A binder for this site has to cover exposed hydrophobic side chains on a helix while satisfying the amides interspersed among them, and it must also accommodate a lysine and a neighbouring loop of prolines and cysteines. The target is mitochondrial Cx9C motif-containing protein 4 from Torulaspora, and the binder is an antibody Fv.

Target: MSDPCKPEACAIQNCLISSDYKESKCQDLVDQLYRCCDKFYKEDGKENKSPCCPKPDLLALKMKQRGL

Starting design: VH: EVKLVESGGGLVQPGGSRKLSCAASGFPFRVFDMAWVRQAPGKGPEWVAFIDLDGSEKYYADTVTGRFTISRENAKNTLYLEMSSLRSEDTAMYYCARVLSHNGKFNLFDYWGQGTSVTVSS VL: DVVMTQTPLSLPVSLGDQASISCRSSQSLVDSNGNTLLHWYLQKPGQSPKLLIYKASNRFSGVPDRFSGSGSGTDFTLKISRVEAEDLGVYFCSQSIQYPITFGGGTKLEIK

The two are predicted to dock like this:
Amino acid sequence: MSDPCKPEACAIQNCLISSDYKESKCQDLVDQLYRCCDKFYKEDGKENKSPCCPKPDLLALKMKQRGL
Amino acid sequence: EVKLVESGGGLVQPGGSRKLSCAASGFPFRVFDMAWVRQAPGKGPEWVAFIDLDGSEKYYADTVTGRFTISRENAKNTLYLEMSSLRSEDTAMYYCARVLSHNGKFNLFDYWGQGTSVTVSS
Amino acid sequence: DVVMTQTPLSLPVSLGDQASISCRSSQSLVDSNGNTLLHWYLQKPGQSPKLLIYKASNRFSGVPDRFSGSGSGTDFTLKISRVEAEDLGVYFCSQSIQYPITFGGGTKLEIK
């Protein structure tokens, strides 16, 4: 089973190379990854694994720090 | 700052085994592809192995295929290289490198660690 | 395999000189989208390689503008407009058009 948030993670890599490493232009994509991860854990449970996602406690911290 | 720190090198006899580790920090490790690159004394770098961000794709140089295994633990921000059946020609400095891929294809090694030395000698 | 050939092997310079390093590939490095997948790395004495130029002509973050890359197809050049002591080391070109990823043998920039 492929990681459901892999496209969001790959989009961040694409953005860095296309923006000449201007990370500020890629922050919306980081938010989209975190939103994807949040949906993944809510729908599939916190015991499920996603290599592209922080663990649930770290994800919650990261989303709070970013106002999400 | 992006930081990659390799460990696990040392002296090993031919036919022996070794497992290298690379601790990553300063970036979201789980959203980057990774690689091992080695450099024999006095020579240019040689790509060894590649692993994509979720570990579903792995590629190896012909010189190491069947003897080396790349893996990663995203929860621990750690990249690994298991080496077996080591030969004298595997003697090199081994670098952990971050890979920036574009449109699903490998593009470049944008950050490198400081390396860990592996010497295969009888 | 794509063979990368660098010249010269050693380039002695005086500080303040212009330096020019050549890299040739055994096949075109231009992908189907028009990107040139040729990259330059600098390895200073006692250090690991660091990315300098990517996609032939783009300077990586923190790289001074005295470094410039040019070329397309199979012939590539790295130029340093005024060599400083921190520029000394070995320069490697690399291609990422296909596996295996390959590097040139290096050009050592050193003081006369």

All structures and binding changes here come from computation, with nothing measured at the bench. The prefixes H: and L: mark the binder's heavy and light chains, target residues carry no prefix, and numbering is sequential along each chain. Each trial builds on the best design so far, called the reference.

The first trial, H:D54E, lengthens a CDR-H2 aspartate that forms a salt bridge with Lys6 and rests against Pro51. Introduced into the binder, it lowers the predicted affinity. The variant cannot be placed reliably on the target, but since the charge is unchanged, the extra methylene may put the carboxylate out of register.

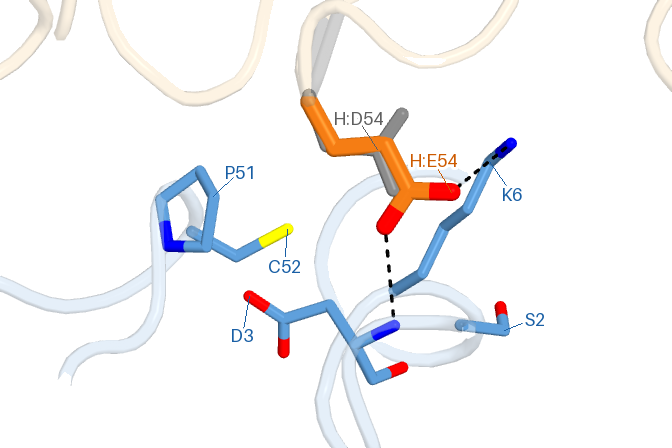
H:D54E near Lys6 and Pro51, with the old side chain gray, the new one orange and target residues blue. Each close-up shows one of several predicted models, with close polar atoms joined by dashes; the text goes by what most predictions agree on, which may be fewer bonds.

H:D33V replaces a CDR-H1 aspartate that only grazes Gln13. One would expect this variant to bind more weakly than the reference. There is no dependable structure to inspect, though a branched hydrocarbon is plausibly a poor neighbour for the glutamine amide.

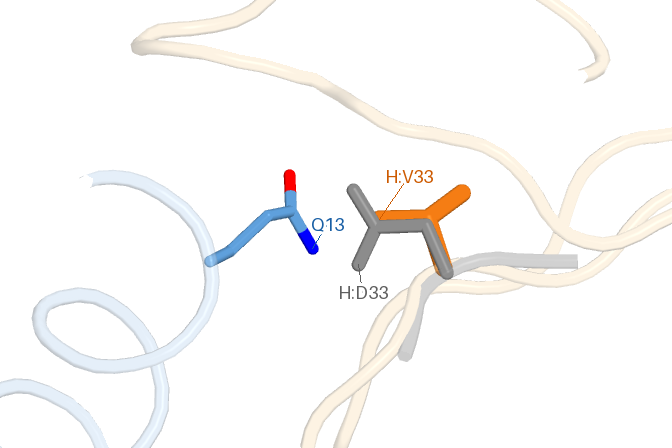
H:D33V beside Gln13.

H:F32L removes an aromatic ring that lies against Leu16. Probably, it leaves the binder holding about as tightly, and the reference stands. The leucine meets Gln13, while contacts from H:Leu100 to Gln13 and H:His102 to Asn14 lapse. Another sizeable hydrophobe seems able to do this job.

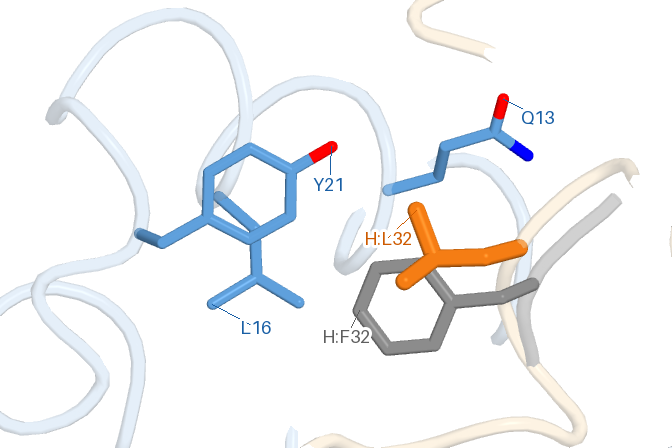
H:F32L with Gln13, Leu16 and Tyr21.

In CDR-H3, H:L100F enlarges a leucine seated among Gln13, Leu16, Ile17 and Tyr21. The result is likely a looser binder than the reference. Its geometry is uncertain, but the ring may be too bulky for such an enclosed position.

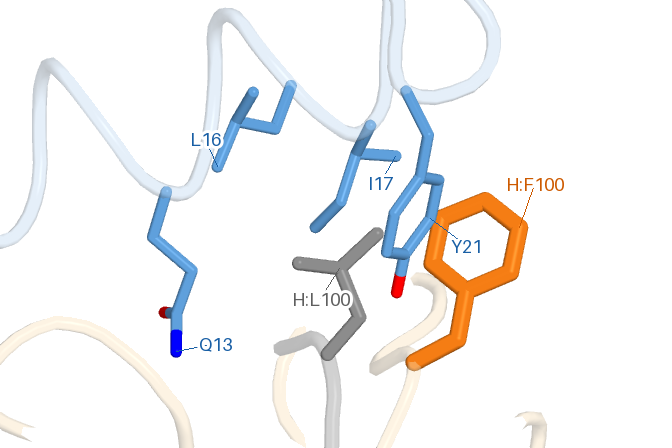
H:L100F among Gln13, Leu16, Ile17 and Tyr21.

H:L100V shortens the same leucine within that cluster. Predicted binding far surpasses that of the reference, and the substitution is carried forward. Valine keeps Gln13 and Ile17 but gives up Leu16 and Tyr21, and H:Asp33 gains a hydrogen bond to Gln13. A smaller side chain presumably lets the helix settle better against the surrounding polar groups.

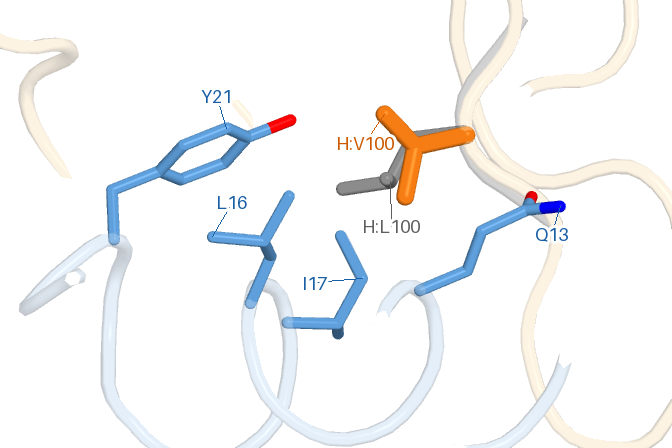
H:L100V among Gln13, Leu16, Ile17 and Tyr21.

H:R98Y changes an arginine at the base of CDR-H3 that just brushes Tyr21. In the binder, it severely compromises the modelled affinity. No trustworthy pose emerges, and so marginal a contact does not explain the loss. The arginine may instead support the shape of the loop.

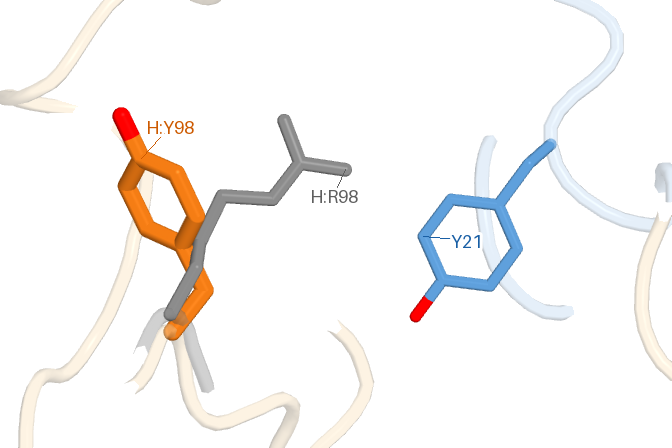
H:R98Y near Tyr21.

H:P28L alters a CDR-H1 proline with no lasting target contact. One would expect tighter binding, and this variant becomes the reference. Leucine reaches Val30, and H:Arg30 gains a hydrogen bond to the Cys53 backbone. The longer side chain appears to extend the interface onto another hydrophobic patch.

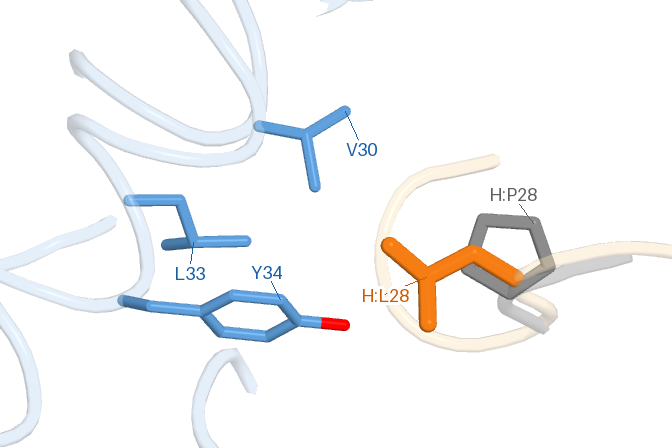
H:P28L with Val30, Leu33 and Tyr34.

H:D33N neutralizes the aspartate now hydrogen bonded to Gln13. This probably leaves binding much as it is, and the substitution is not kept. Asparagine retains the bond, while H:Phe106 meets Ile17 and H:Leu108 meets Tyr21. Taken with the valine trial, this suggests that polarity matters more than charge here.

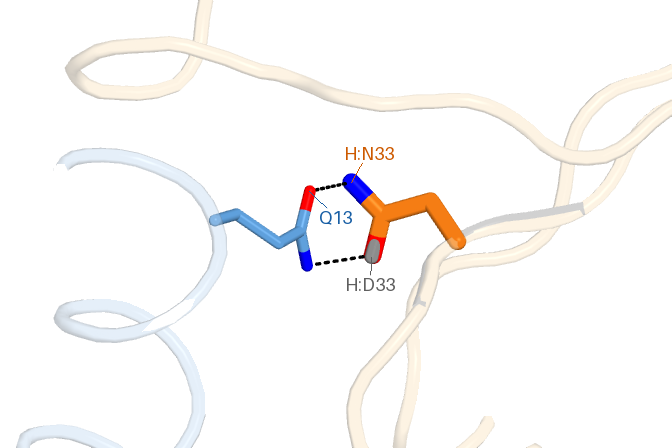
H:D33N beside Gln13.

H:S101D+L:F60I changes both a serine whose backbone bonds to Gln13 and a CDR-L2 phenylalanine lying against Tyr21. The pair likely makes a much looser binder. Both new residues preserve those interactions, but H:Val100 loses Gln13 and H:His102 loses Asn14. An added charge near the helix or thinner cover for Tyr21 could be responsible, and the trial cannot separate them.

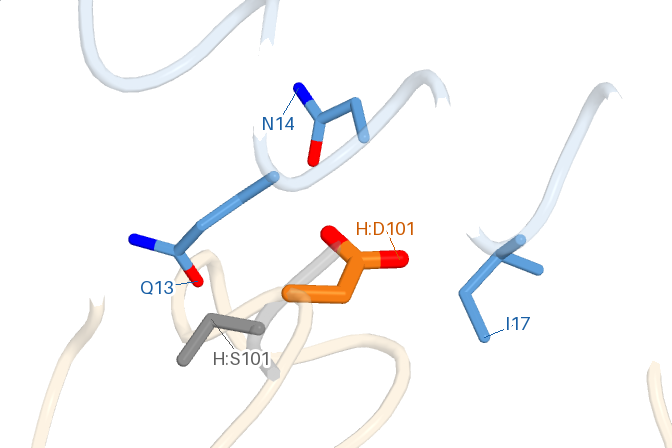
H:S101D with Gln13, Asn14 and Ile17.

L:Y54K replaces a framework tyrosine that hydrogen bonds to Asp20 and leans on Tyr21. Computed binding trails the reference by a wide margin. Lysine forms a salt bridge with Asp20, yet H:Phe32, H:Val100 and H:Ser101 all lose their hold on Gln13, and H:Asp54 approaches the like charge of Asp3. The interface seems to shift at a cost that new contacts, including H:Val100 with Tyr21, cannot repay.

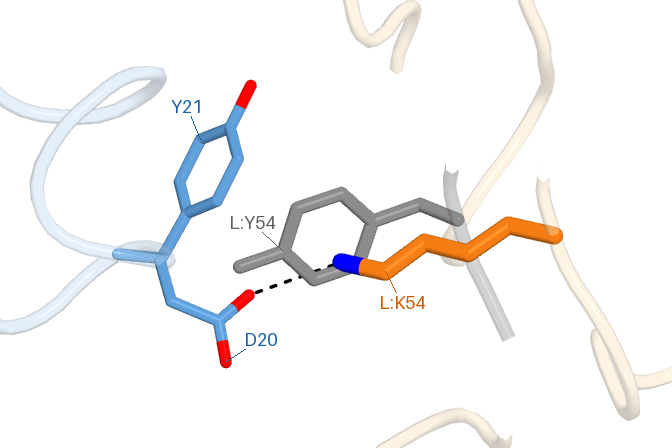
L:Y54K with Asp20 and Tyr21.

H:R30Q+H:S101T alters the serine bonded to Gln13 and an arginine that lies along Cys52, Cys53 and Pro54, bonding to the Pro51 and Cys53 backbone. Together they conserve the predicted affinity, so the reference stays. Glutamine touches only Cys52, while threonine keeps the backbone bond to Gln13 and adds a side-chain bond. A loss and a gain may cancel, or neither may matter much.

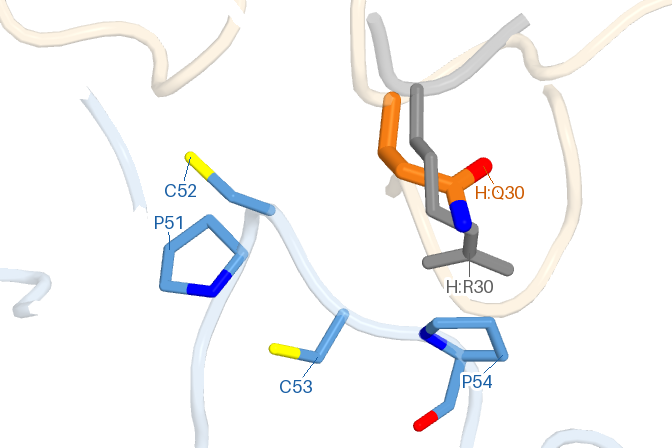
H:R30Q alongside Pro51, Cys52, Cys53 and Pro54.

H:L108M exchanges a CDR-H3 leucine at the fringe of Ile17 and Tyr21. One would expect about equally tight binding, and the leucine stays. Methionine settles against Ile17 and H:Asn103 gains a hydrogen bond to Asn14, so a flexible chain apparently fits without adding much.

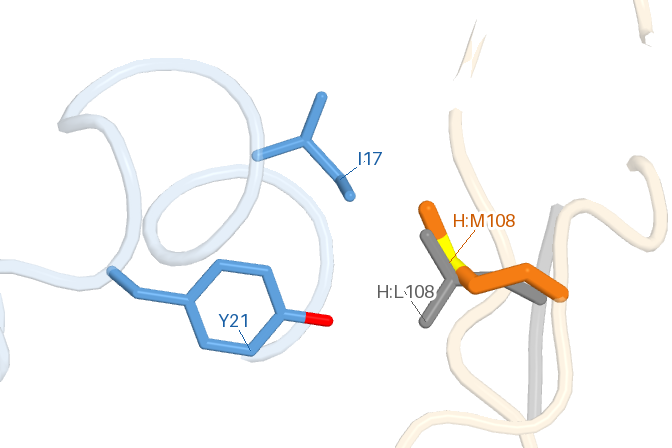
H:L108M near Ile17 and Tyr21.

L:Y54S puts a much smaller hydroxyl residue in place of the tyrosine that engages Asp20 and Tyr21. Probably, this leaves the binder holding far less tightly. Serine makes no persistent contact, H:Phe32 trades Gln13 for Tyr21, H:Val100 and H:Ser101 lose Gln13, and H:Asp54 again nears Asp3. The resemblance to the lysine variant suggests that the ring helps orient the whole target.

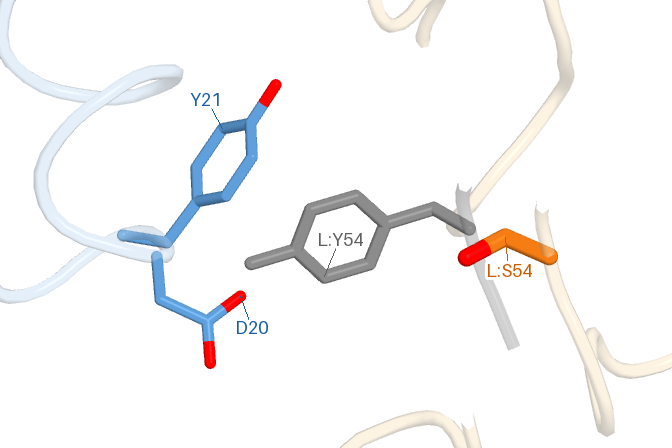
L:Y54S with Asp20 and Tyr21.

H:F32N places an amide where phenylalanine now contacts Gln13 and Leu16. Predicted binding falls far behind the reference. Asparagine scarcely reaches either residue, and although H:Asp33 gains a backbone bond to Gln13, H:Val31 loses its own. H:Val100 also parts from Gln13, and H:His102 from Ile17. Since leucine is tolerated in the earlier trial, hydrophobic bulk seems to be the requirement.

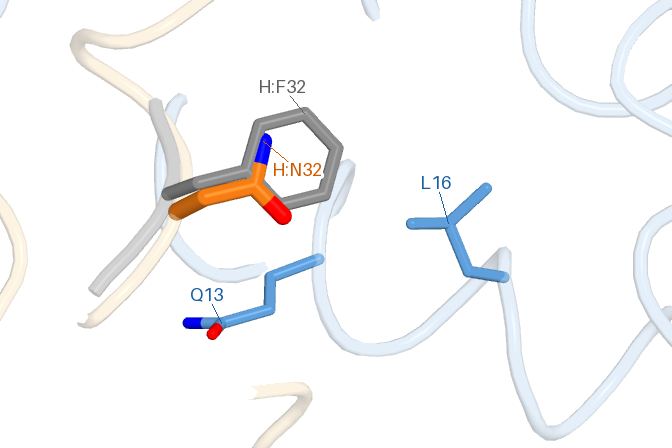
H:F32N with Gln13 and Leu16.

H:L28M+H:H102Y changes the leucine on Val30 and the histidine on Asn14 and Ile17. Introduced together, they improve the computed affinity, and both enter the reference. Methionine spans Val30 and Tyr34, while tyrosine keeps the histidine's partners. Longer reach or a broader ring could supply the gain, but neither is tested alone.

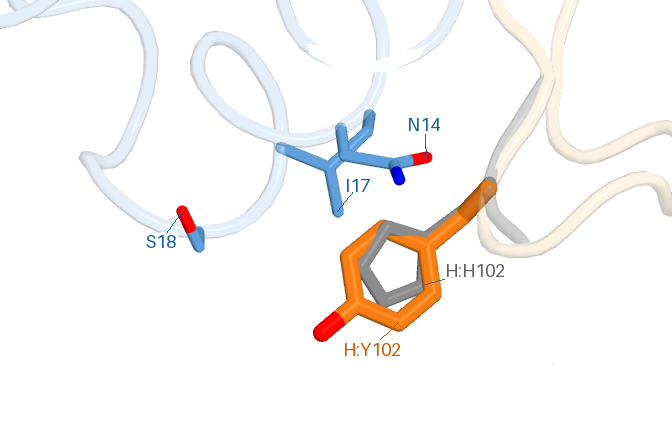
H:H102Y with Asn14, Ile17 and Ser18.

H:Y102H+L:K55Y reverts the tyrosine on Asn14 and Ile17 and replaces a CDR-L2 lysine that skims Ile17. One would expect weaker binding than the reference. Histidine holds the same partners, and the new L:Tyr55 rests on Ile17, so the contacts offer no clear explanation. H:Tyr102 may be valuable, but the light-chain substitution could equally be at fault.

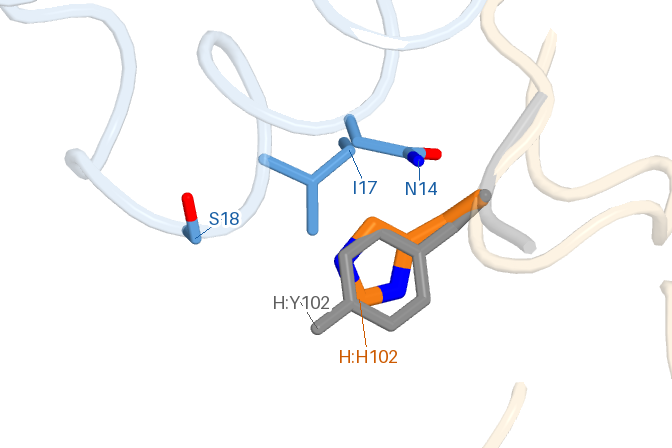
H:Y102H with Asn14, Ile17 and Ser18.

H:R98F returns to the arginine, now in glancing contact with Leu16 and Tyr21. It probably loosens binding greatly. Phenylalanine finds no stable partner on the target, H:Asp33, H:Val100 and H:Ser101 lose Gln13, and H:Phe32 and H:Tyr111 come against Tyr21. As with tyrosine here, a ring may fail to support CDR-H3 the way arginine does.

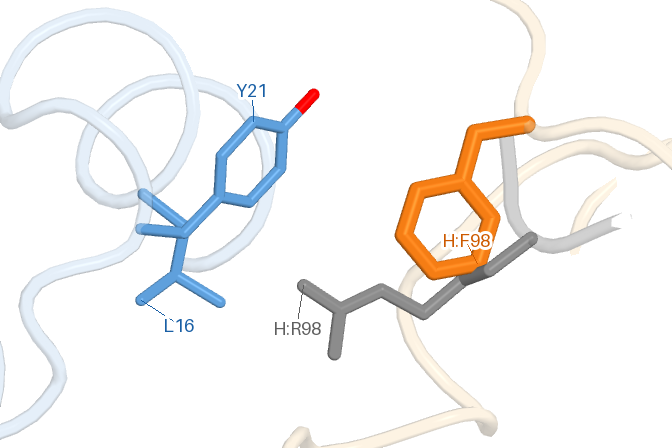
H:R98F near Leu16 and Tyr21.

H:L108Y puts a ring in place of the leucine bordering Ile17 and Tyr21. The variant is likely far looser than the reference. Tyrosine does not engage the target consistently, H:Met28 loses Val30, and H:Phe32 and H:Asp33 lose Gln13. Unlike pliable methionine, a rigid ring may disturb the loop enough to unseat distant contacts.

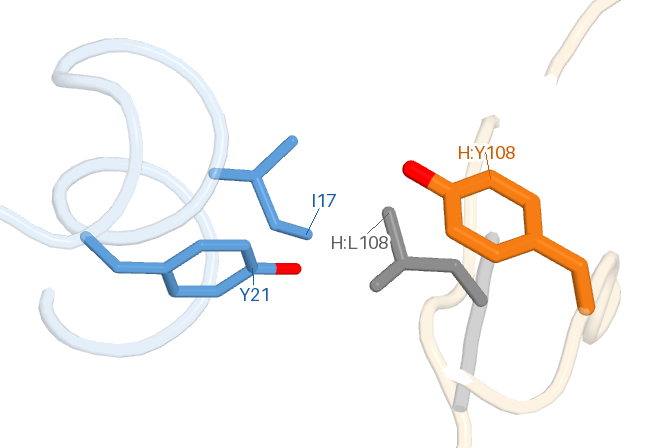
H:L108Y near Ile17 and Tyr21.

The best design overall carries H:P28M+H:L100V+H:H102Y. It is predicted to bind far better than the start, with a confidently modelled interface.

Final design: VH: EVKLVESGGGLVQPGGSRKLSCAASGFMFRVFDMAWVRQAPGKGPEWVAFIDLDGSEKYYADTVTGRFTISRENAKNTLYLEMSSLRSEDTAMYYCARVVSYNGKFNLFDYWGQGTSVTVSS VL: DVVMTQTPLSLPVSLGDQASISCRSSQSLVDSNGNTLLHWYLQKPGQSPKLLIYKASNRFSGVPDRFSGSGSGTDFTLKISRVEAEDLGVYFCSQSIQYPITFGGGTKLEIK

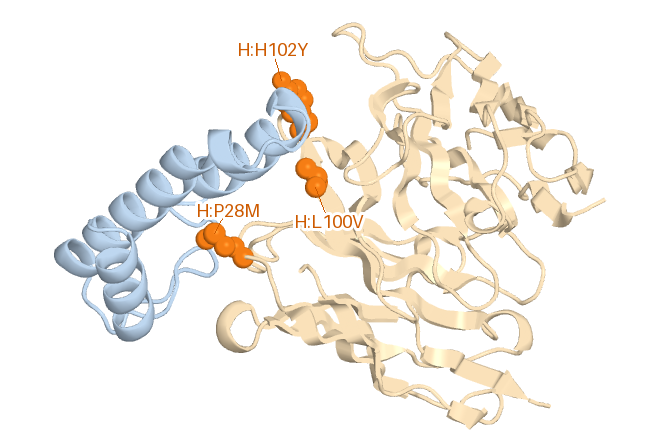
The final complex, with the target pale blue, the binder pale orange and side chains that differ from the start as orange spheres.

The predictions favor a binder organized around Gln13, with backbone hydrogen bonds from H:Val31 and H:Ser101 and an aspartate or asparagine at H:33. Around these they favor compact valine at H:100, a substantial hydrophobe at H:32, and a ring at H:102 over Asn14 and Ile17. Leucine or methionine at H:28 extends the interface to Val30. At one end of the site, H:Asp52 and H:Asp54 pair with Lys6, and at the other, L:Tyr54, L:Phe60 and H:Asp110 surround Tyr21.

They disfavor aromatic residues at H:98, H:100 and H:108, a longer acid at H:54, valine at H:33, a small polar residue at H:32, and lysine or serine in place of L:Tyr54. H:Arg98 is best retained despite its slight contact, and a new interaction, even a salt bridge, appears to be a poor trade if it disturbs the network around Gln13.